Designing a nanobody against a bacterial methyltransferase

The target was a methyltransferase, or possibly one domain of it, from the Terrabacteria group. Its site consisted of helices and neighbouring loops, mixing hydrophobic and charged side chains.

Target sequence: MRIFVNHHSDSSTIHASVTNIIQKEIDHRLDTLDCYLLFSKRIEQLKINILKFFIEAKALNKQIIGYGAPAKGNTLLNYCGIGKEFLAYTVDKNPHKQNLLLPGTRIPIKSPEEIKRTKPDYILILPWNLKDEIMKECSFIREWGGKFLVTIPEVEVIEP

Starting nanobody: QVQLVESGGGLVQAGASLRLSCAASGSTSDTEVLYVGWYRQAPGKQRELVAAILDAFDLPNYADSVKGRFTISRDRAKNMVYLQMNSLKPEDTAVYYCNFNYEVRGKRQSSWGQGTQVTVSS

This is the structural model for those sequences.
């Protein structure tokens, strides 16, 4: 598609019918662009809030570990730049994933038994659609005051 | 091509609720959804975003005019997108369109339904 756009200072001789066609194409793109811009701003704010939480937890010497190894959770970690310094490991019940590394961040994947060994302060739930199930399975973290962390749609700490 | 069918529109009084549904079909293993959403268009006005979900992070976003009143949700298993509209106002009167923005083998595409009319009387 070719767009003939006159910037505000140019009194173009563009024919009225051509101008109408161009305006319709601009209107369609503005709708799509507005959605893209809203997501871009929303994602940037989410990244800032996630990083703020991890930085504050690190400053207070709190341990955060992950639960799960889903593709979308890993994409979020890479987007935020959350590596091993902030998230020491993640756990997954699938033995075929255990002892591997998350792509990009290279965060180790361990068995869920590791949670009881290290007694983390926070469990970040990476497959956020499974939040309730994971919180039920890991409710034992209350024994040492552990809490759950979700990052979608907002950063939230949830008591076990 | 992804095909979309909206339903759930109608005539209601101000303050009422409606739930719109969008059934999607025609997705294949080559289809990568980028975002899904609802747009609306009142007569003589431009089509405007109402609410959308970014697929990558399931992140919802809302137009200021509907924040707190409308909730977008998605059921991936049923390939459905919903818009729960509460506290409807006459200003919400419009044709509501479901939109999927996606890629097929790296080429971006967009699908729209034919729309469902929502009319809010005072």

Numbering runs sequentially along each chain and follows no antibody scheme. The structures and binding effects, however plausible, were computed and never measured.

The starting binder relied mostly on CDR2. Its A52, L54 and N61, with Y35 of CDR1, surrounded target F39. Binder F57 lay against target I43, T75 and L76, and binder L59 against target R42, I43 and P153. Binder D55 and D58 both formed salt bridges with target K72. Each candidate was made from, and compared with, the best design so far, called the parent sequence.

Under L54->Y and D55->G, predicted binding was worse. No reliable docked structure emerged. In the parent sequence, L54 touched target F39 and D55 paired with target K72, so either extra bulk or the lost charge could have been responsible.

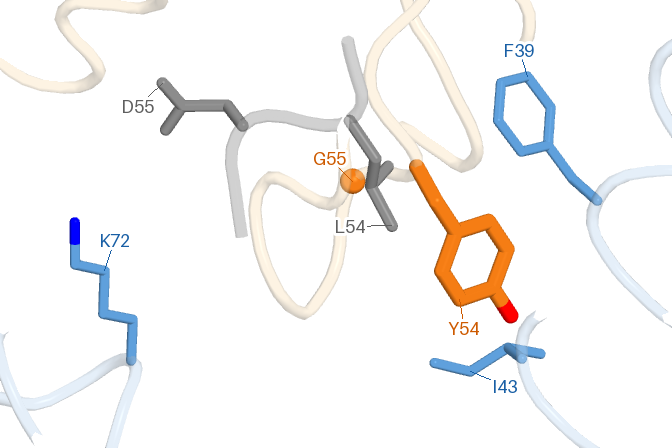
L54->Y and D55->G near target F39, I43 and K72, with old side chains gray, new ones orange and target residues blue. Only one of the repeated predictions is pictured each time, with dashes for its possible hydrogen bonds; only those that persist from model to model count as bonds in the text.

Upon F57->Y and D58->N, the complex was predicted to form about as readily. The binder shifted: Y57 moved onto target W128 and I152, and N58 only grazed target I152 and P153. Both salt bridges to target K72 disappeared, perhaps offset by a new backbone hydrogen bond from binder P60 to target R42. The parent sequence was kept.

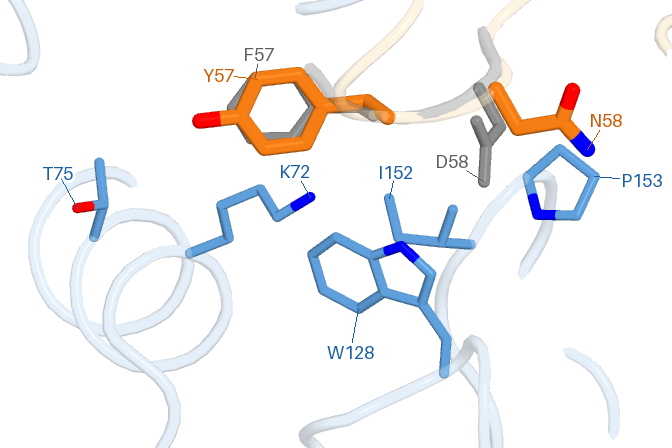
F57->Y and D58->N near target K72, W128 and I152, with the old binder overlaid on the new pose.

For L59->G with N61->Y, the computed verdict was a greatly impaired binder. Its placement was uncertain. Glycine removed the side chain lying on target R42, I43 and P153, while tyrosine replaced a compact amide that hydrogen-bonded to the backbone of target L38.

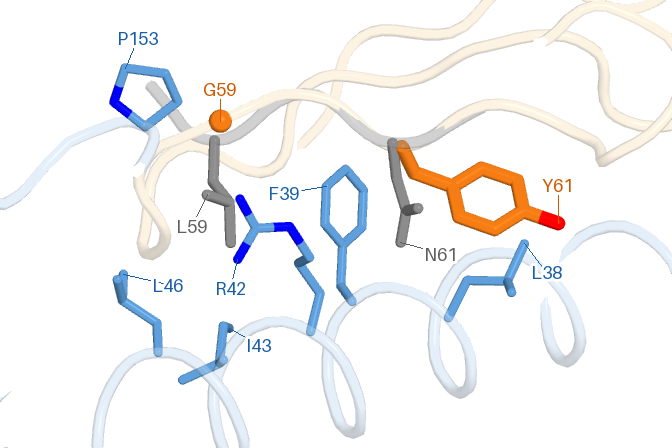
L59->G and N61->Y in the parent's pose, near target L38, R42 and P153.

Under A52->K, D55->R and D58->P, predicted binding was far worse. No dependable complex was found. Two acidic partners of target K72 were gone, arginine may have repelled that lysine, and K52 put a long, charged chain where alanine had touched target F39.

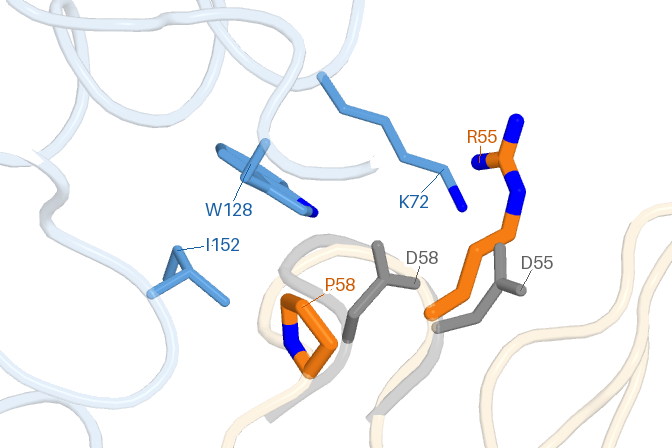
D55->R and D58->P in the parent's pose, near target K72 and W128.

Upon D58->Y and L59->Q, the complex was expected to form far less readily. Its geometry was unresolved. Tyrosine could not reproduce the salt bridge to target K72, and polar glutamine probably suited target I43 and P153 less well than leucine.

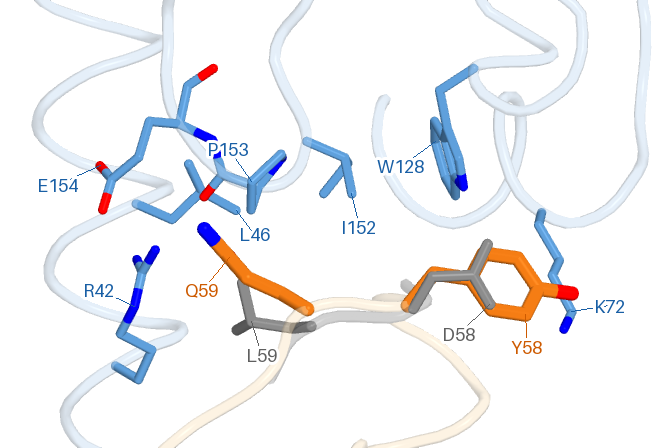
D58->Y and L59->Q in the parent's pose, near target R42, K72 and W128.

The candidate with A52->L, F57->E and L59->E was predicted to be severely impaired. It found no convincing position. Two hydrophobic residues touching target I43 had become acids, which are costly to bury, and L52 may have crowded target F39.

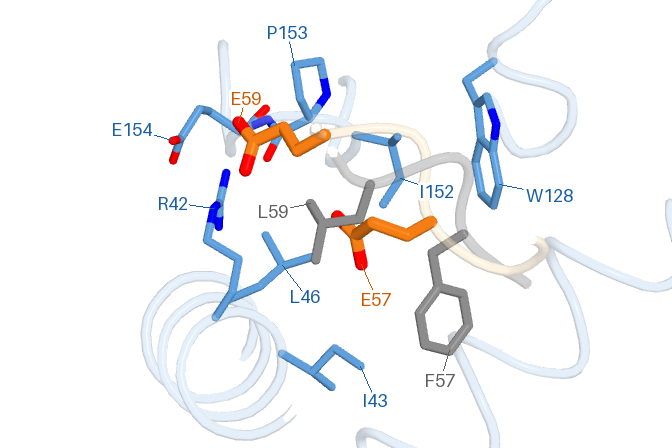
F57->E and L59->E in the parent's pose, near target I43, W128 and I152.

Under L54->N and N61->D, modelled binding was worse. The new contacts could not be established, but both original residues had rested on target F39, whose ring presumably gained little from more polar neighbours.

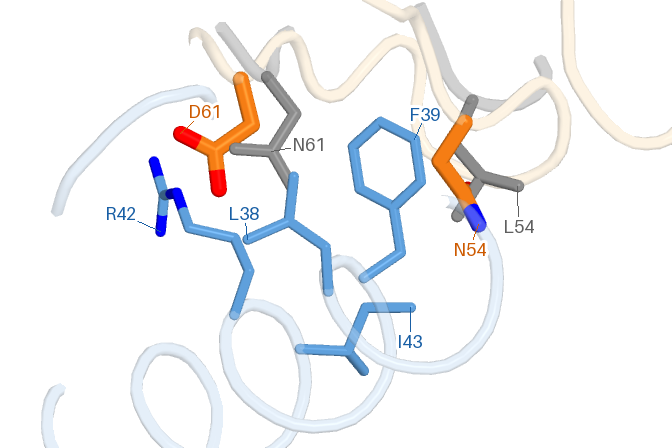
L54->N and N61->D near target L38 and F39.

Upon L34->H and F57->W, the complex was predicted to form more readily. W57 kept the phenylalanine's contacts, added target K72, Y79, W128 and I152, and hydrogen-bonded to target T75, W128 and the K72 backbone. Binder D55 lost its salt bridge, and position 34 had no lasting contact before or after. The larger indole ring, which can also donate a hydrogen bond, offered a plausible explanation, though it was not tested alone. Both mutations entered the parent sequence.

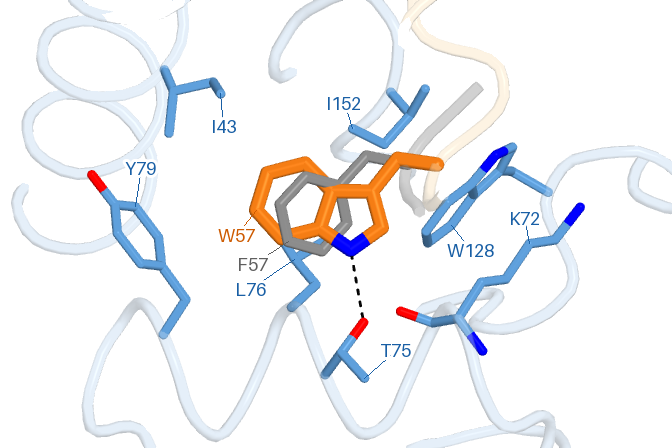
F57->W among target K72, T75, L76, Y79 and W128.

For A56->G, L59->F and R108->Y, the computed verdict was a much poorer binder. No clear binding mode emerged. A56 had only brushed target K72, and R108 of CDR3 had leaned on target H28. A rigid ring may have fitted badly in the space L59 occupied among target F39, R42, I152 and P153.

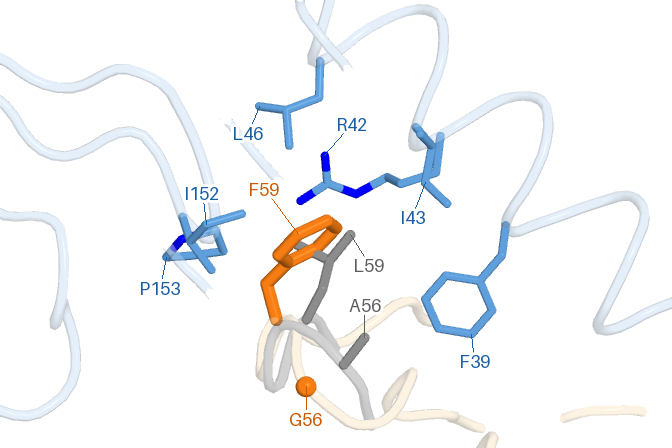
L59->F and A56->G in the parent's pose, near target F39, R42 and P153.

Under Y35->K and A52->I, predicted binding was far worse. The candidate could not be placed reliably. Lysine removed an aromatic contact with target C35 and F39, and branched isoleucine may have needed more room than that phenylalanine allowed.

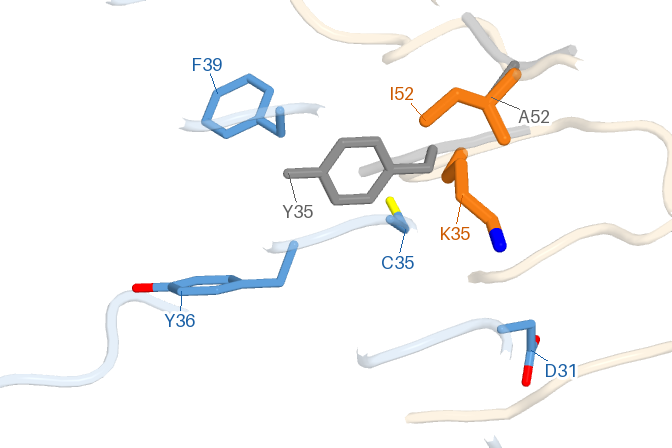
Y35->K and A52->I near target C35, Y36 and F39.

Upon A56->V and R108->K, the complex was expected to form about as readily. Valine, like alanine, only skimmed the target, here at K72 and T75, while lysine gave up the contact with target H28. Neither position seemed to contribute much in this arrangement, and neither mutation was kept.

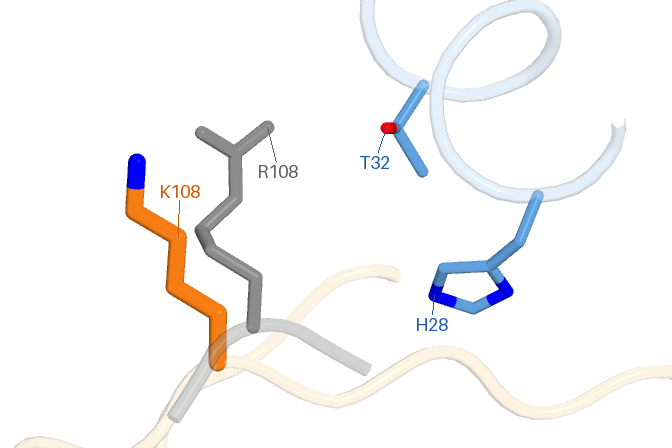
R108->K near target H28 and T32.

The candidate with A56->L and W57->F was predicted to be impaired. L56 scarcely reached target T75. F57 retained much of the hydrophobic packing but lost the tryptophan's hydrogen bonds and its contacts with target I43 and K72, which supported a preference for tryptophan without proving it.

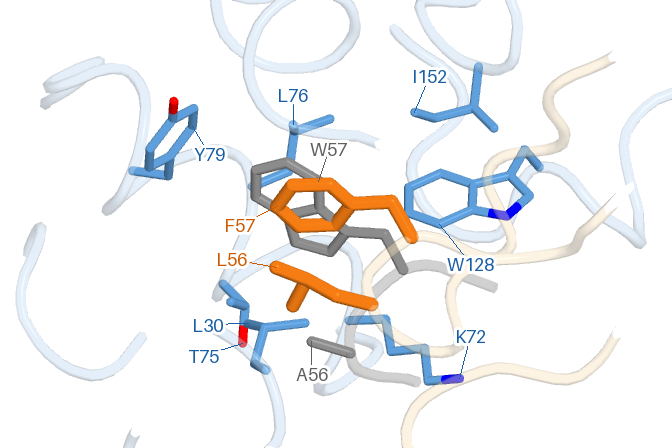
W57->F and A56->L near target K72, T75, Y79 and W128.

Under A56->Y and L59->K, predicted binding was far worse. No trustworthy structure resulted. Lysine may have been repelled by target R42, on which the leucine had rested, and tyrosine may have been too bulky for the alanine's place beside target K72.

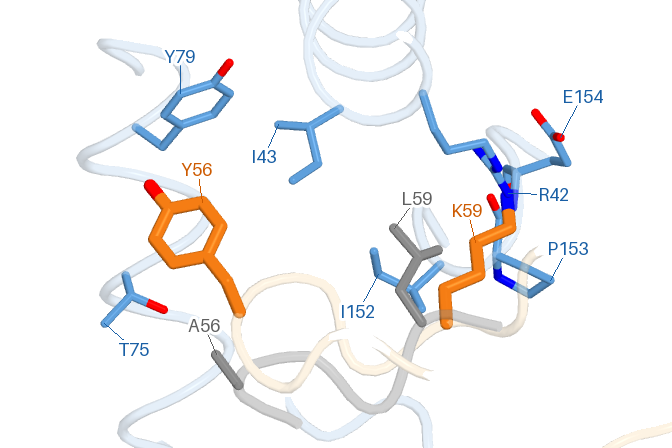
L59->K and A56->Y in the parent's pose, near target R42, T75 and Y79.

Upon Y35->N, A56->I and R108->K, the complex was predicted to form far more readily. N35 left target F39 and hydrogen-bonded to the backbone of target R29, while I56 settled against target I26 and R29. K108 bonded to the backbone of target H28 and formed a salt bridge with target D31. Binder E32 and H34 also engaged target R29, although binder W57 lost some contacts. Lysine had brought no gain alongside V56, so the mutations probably cooperated to reach this stretch of the target. All three joined the parent sequence.

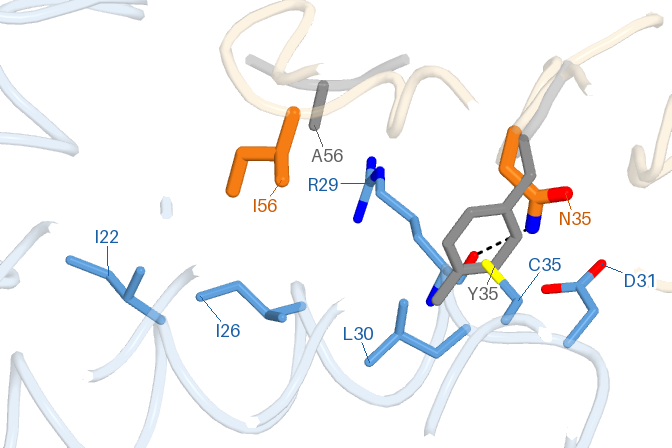
Y35->N and A56->I near target I26, R29 and C35, with the old binder overlaid on the new pose.

For N35->L with I56->P, the computed verdict was a greatly impaired binder. Leucine, lacking an amide, lay on target C35, Y36 and F39, and proline only grazed target K72 and T75. The binder shifted, and its E32 and H34 lost their hold on target R29.

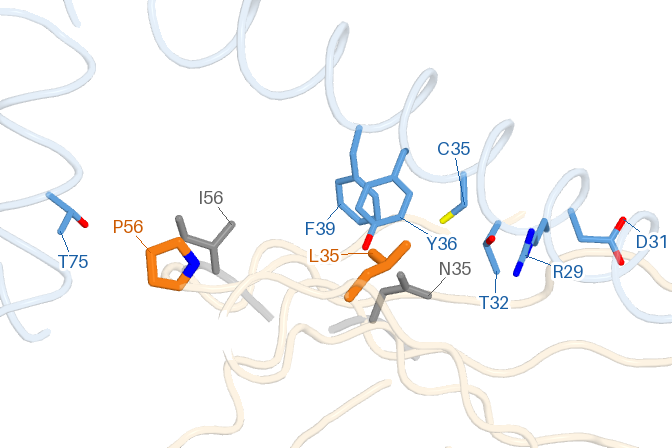
N35->L and I56->P near target R29, C35, F39 and T75.

Under N35->V, I56->V and W57->F, modelled binding was worse. The binder moved, with V35 on target Y36 and F39, and V56 away from target I26 and R29. F57 lacked the hydrogen bonds to target K72 and T75. New ones from the binder to target D31, Y36 and W128 apparently did not compensate.

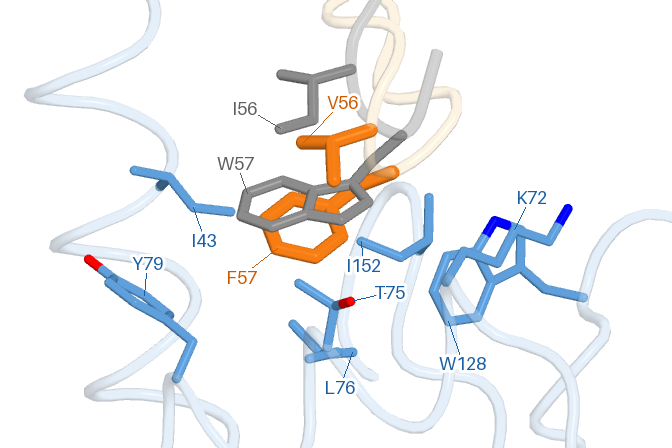
W57->F and I56->V near target K72, T75 and W128.

Upon L54->Y, D55->T and N61->F, the complex was predicted to form far less readily. Y54 kept target F39 but lost target R29 and L30, T55 made no lasting contact, and F61 lost the hydrogen bond to target L38. The larger rings may have caused the accompanying shift, which separated binder E32 and H34 from target R29.

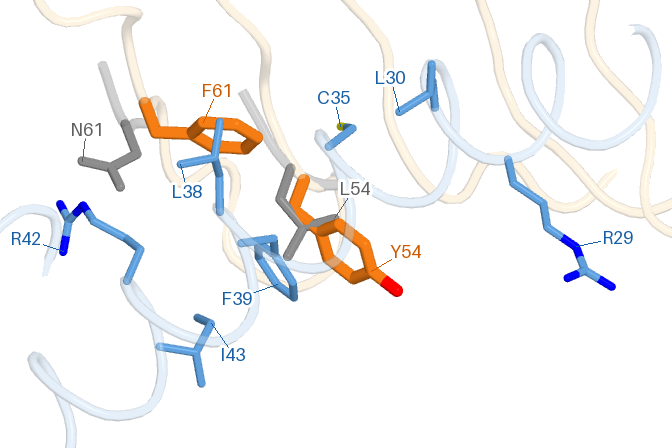
N61->F and L54->Y near target R29, L38 and F39.

The candidate with N35->G, L59->Y and K108->L was predicted to be severely impaired. It had no well-defined position. The side chains that bonded to target H28, R29 and D31 were gone, and tyrosine may have fitted poorly among target F39, R42 and L46.

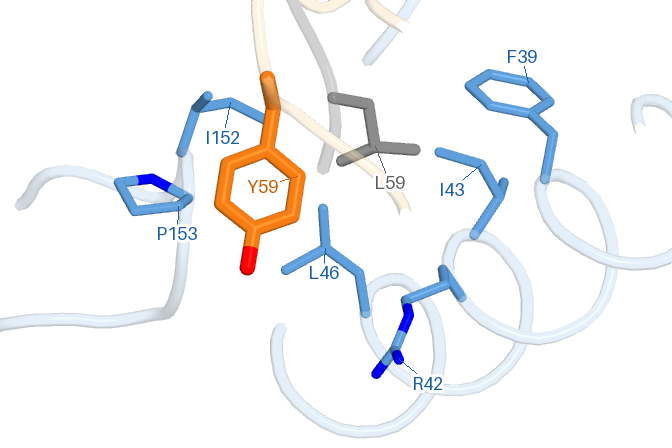
L59->Y in the parent's pose, near target F39, R42 and L46.

The best design carried L34->H, Y35->N, A56->I, F57->W and R108->K. It had a confidently modelled interface and was predicted to bind far better than the start.

Final sequence: QVQLVESGGGLVQAGASLRLSCAASGSTSDTEVHNVGWYRQAPGKQRELVAAILDIWDLPNYADSVKGRFTISRDRAKNMVYLQMNSLKPEDTAVYYCNFNYEVRGKKQSSWGQGTQVTVSS

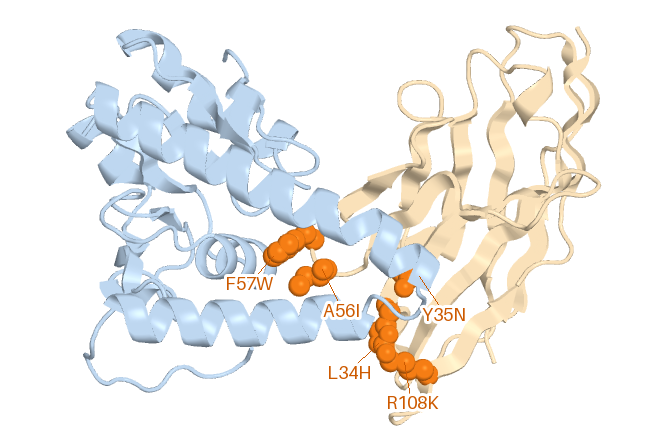
The final complex, with the target pale blue, the binder pale orange and the changed side chains as orange spheres.

The predictions favored a hydrophobic CDR2 with closely fitted shapes: tryptophan at 57 against target K72, T75, L76, Y79 and W128, isoleucine at 56 against target I26 and R29, and leucines at 54 and 59 with a small alanine at 52 around target F39. Around that core they favored asparagines at 35 and 61 to bond with the target backbone, and binder E32, H34 and K108 to engage target H28, R29 and D31. The salt bridges to target K72 appeared dispensable when other contacts replaced them.

The predictions disfavored bulk at binder position 52, aromatic rings at 54 or 61, and new charges in the hydrophobic core. Every candidate that replaced L59 was predicted to bind far worse. Since mutations always came in groups, these preferences for single positions remained inferences.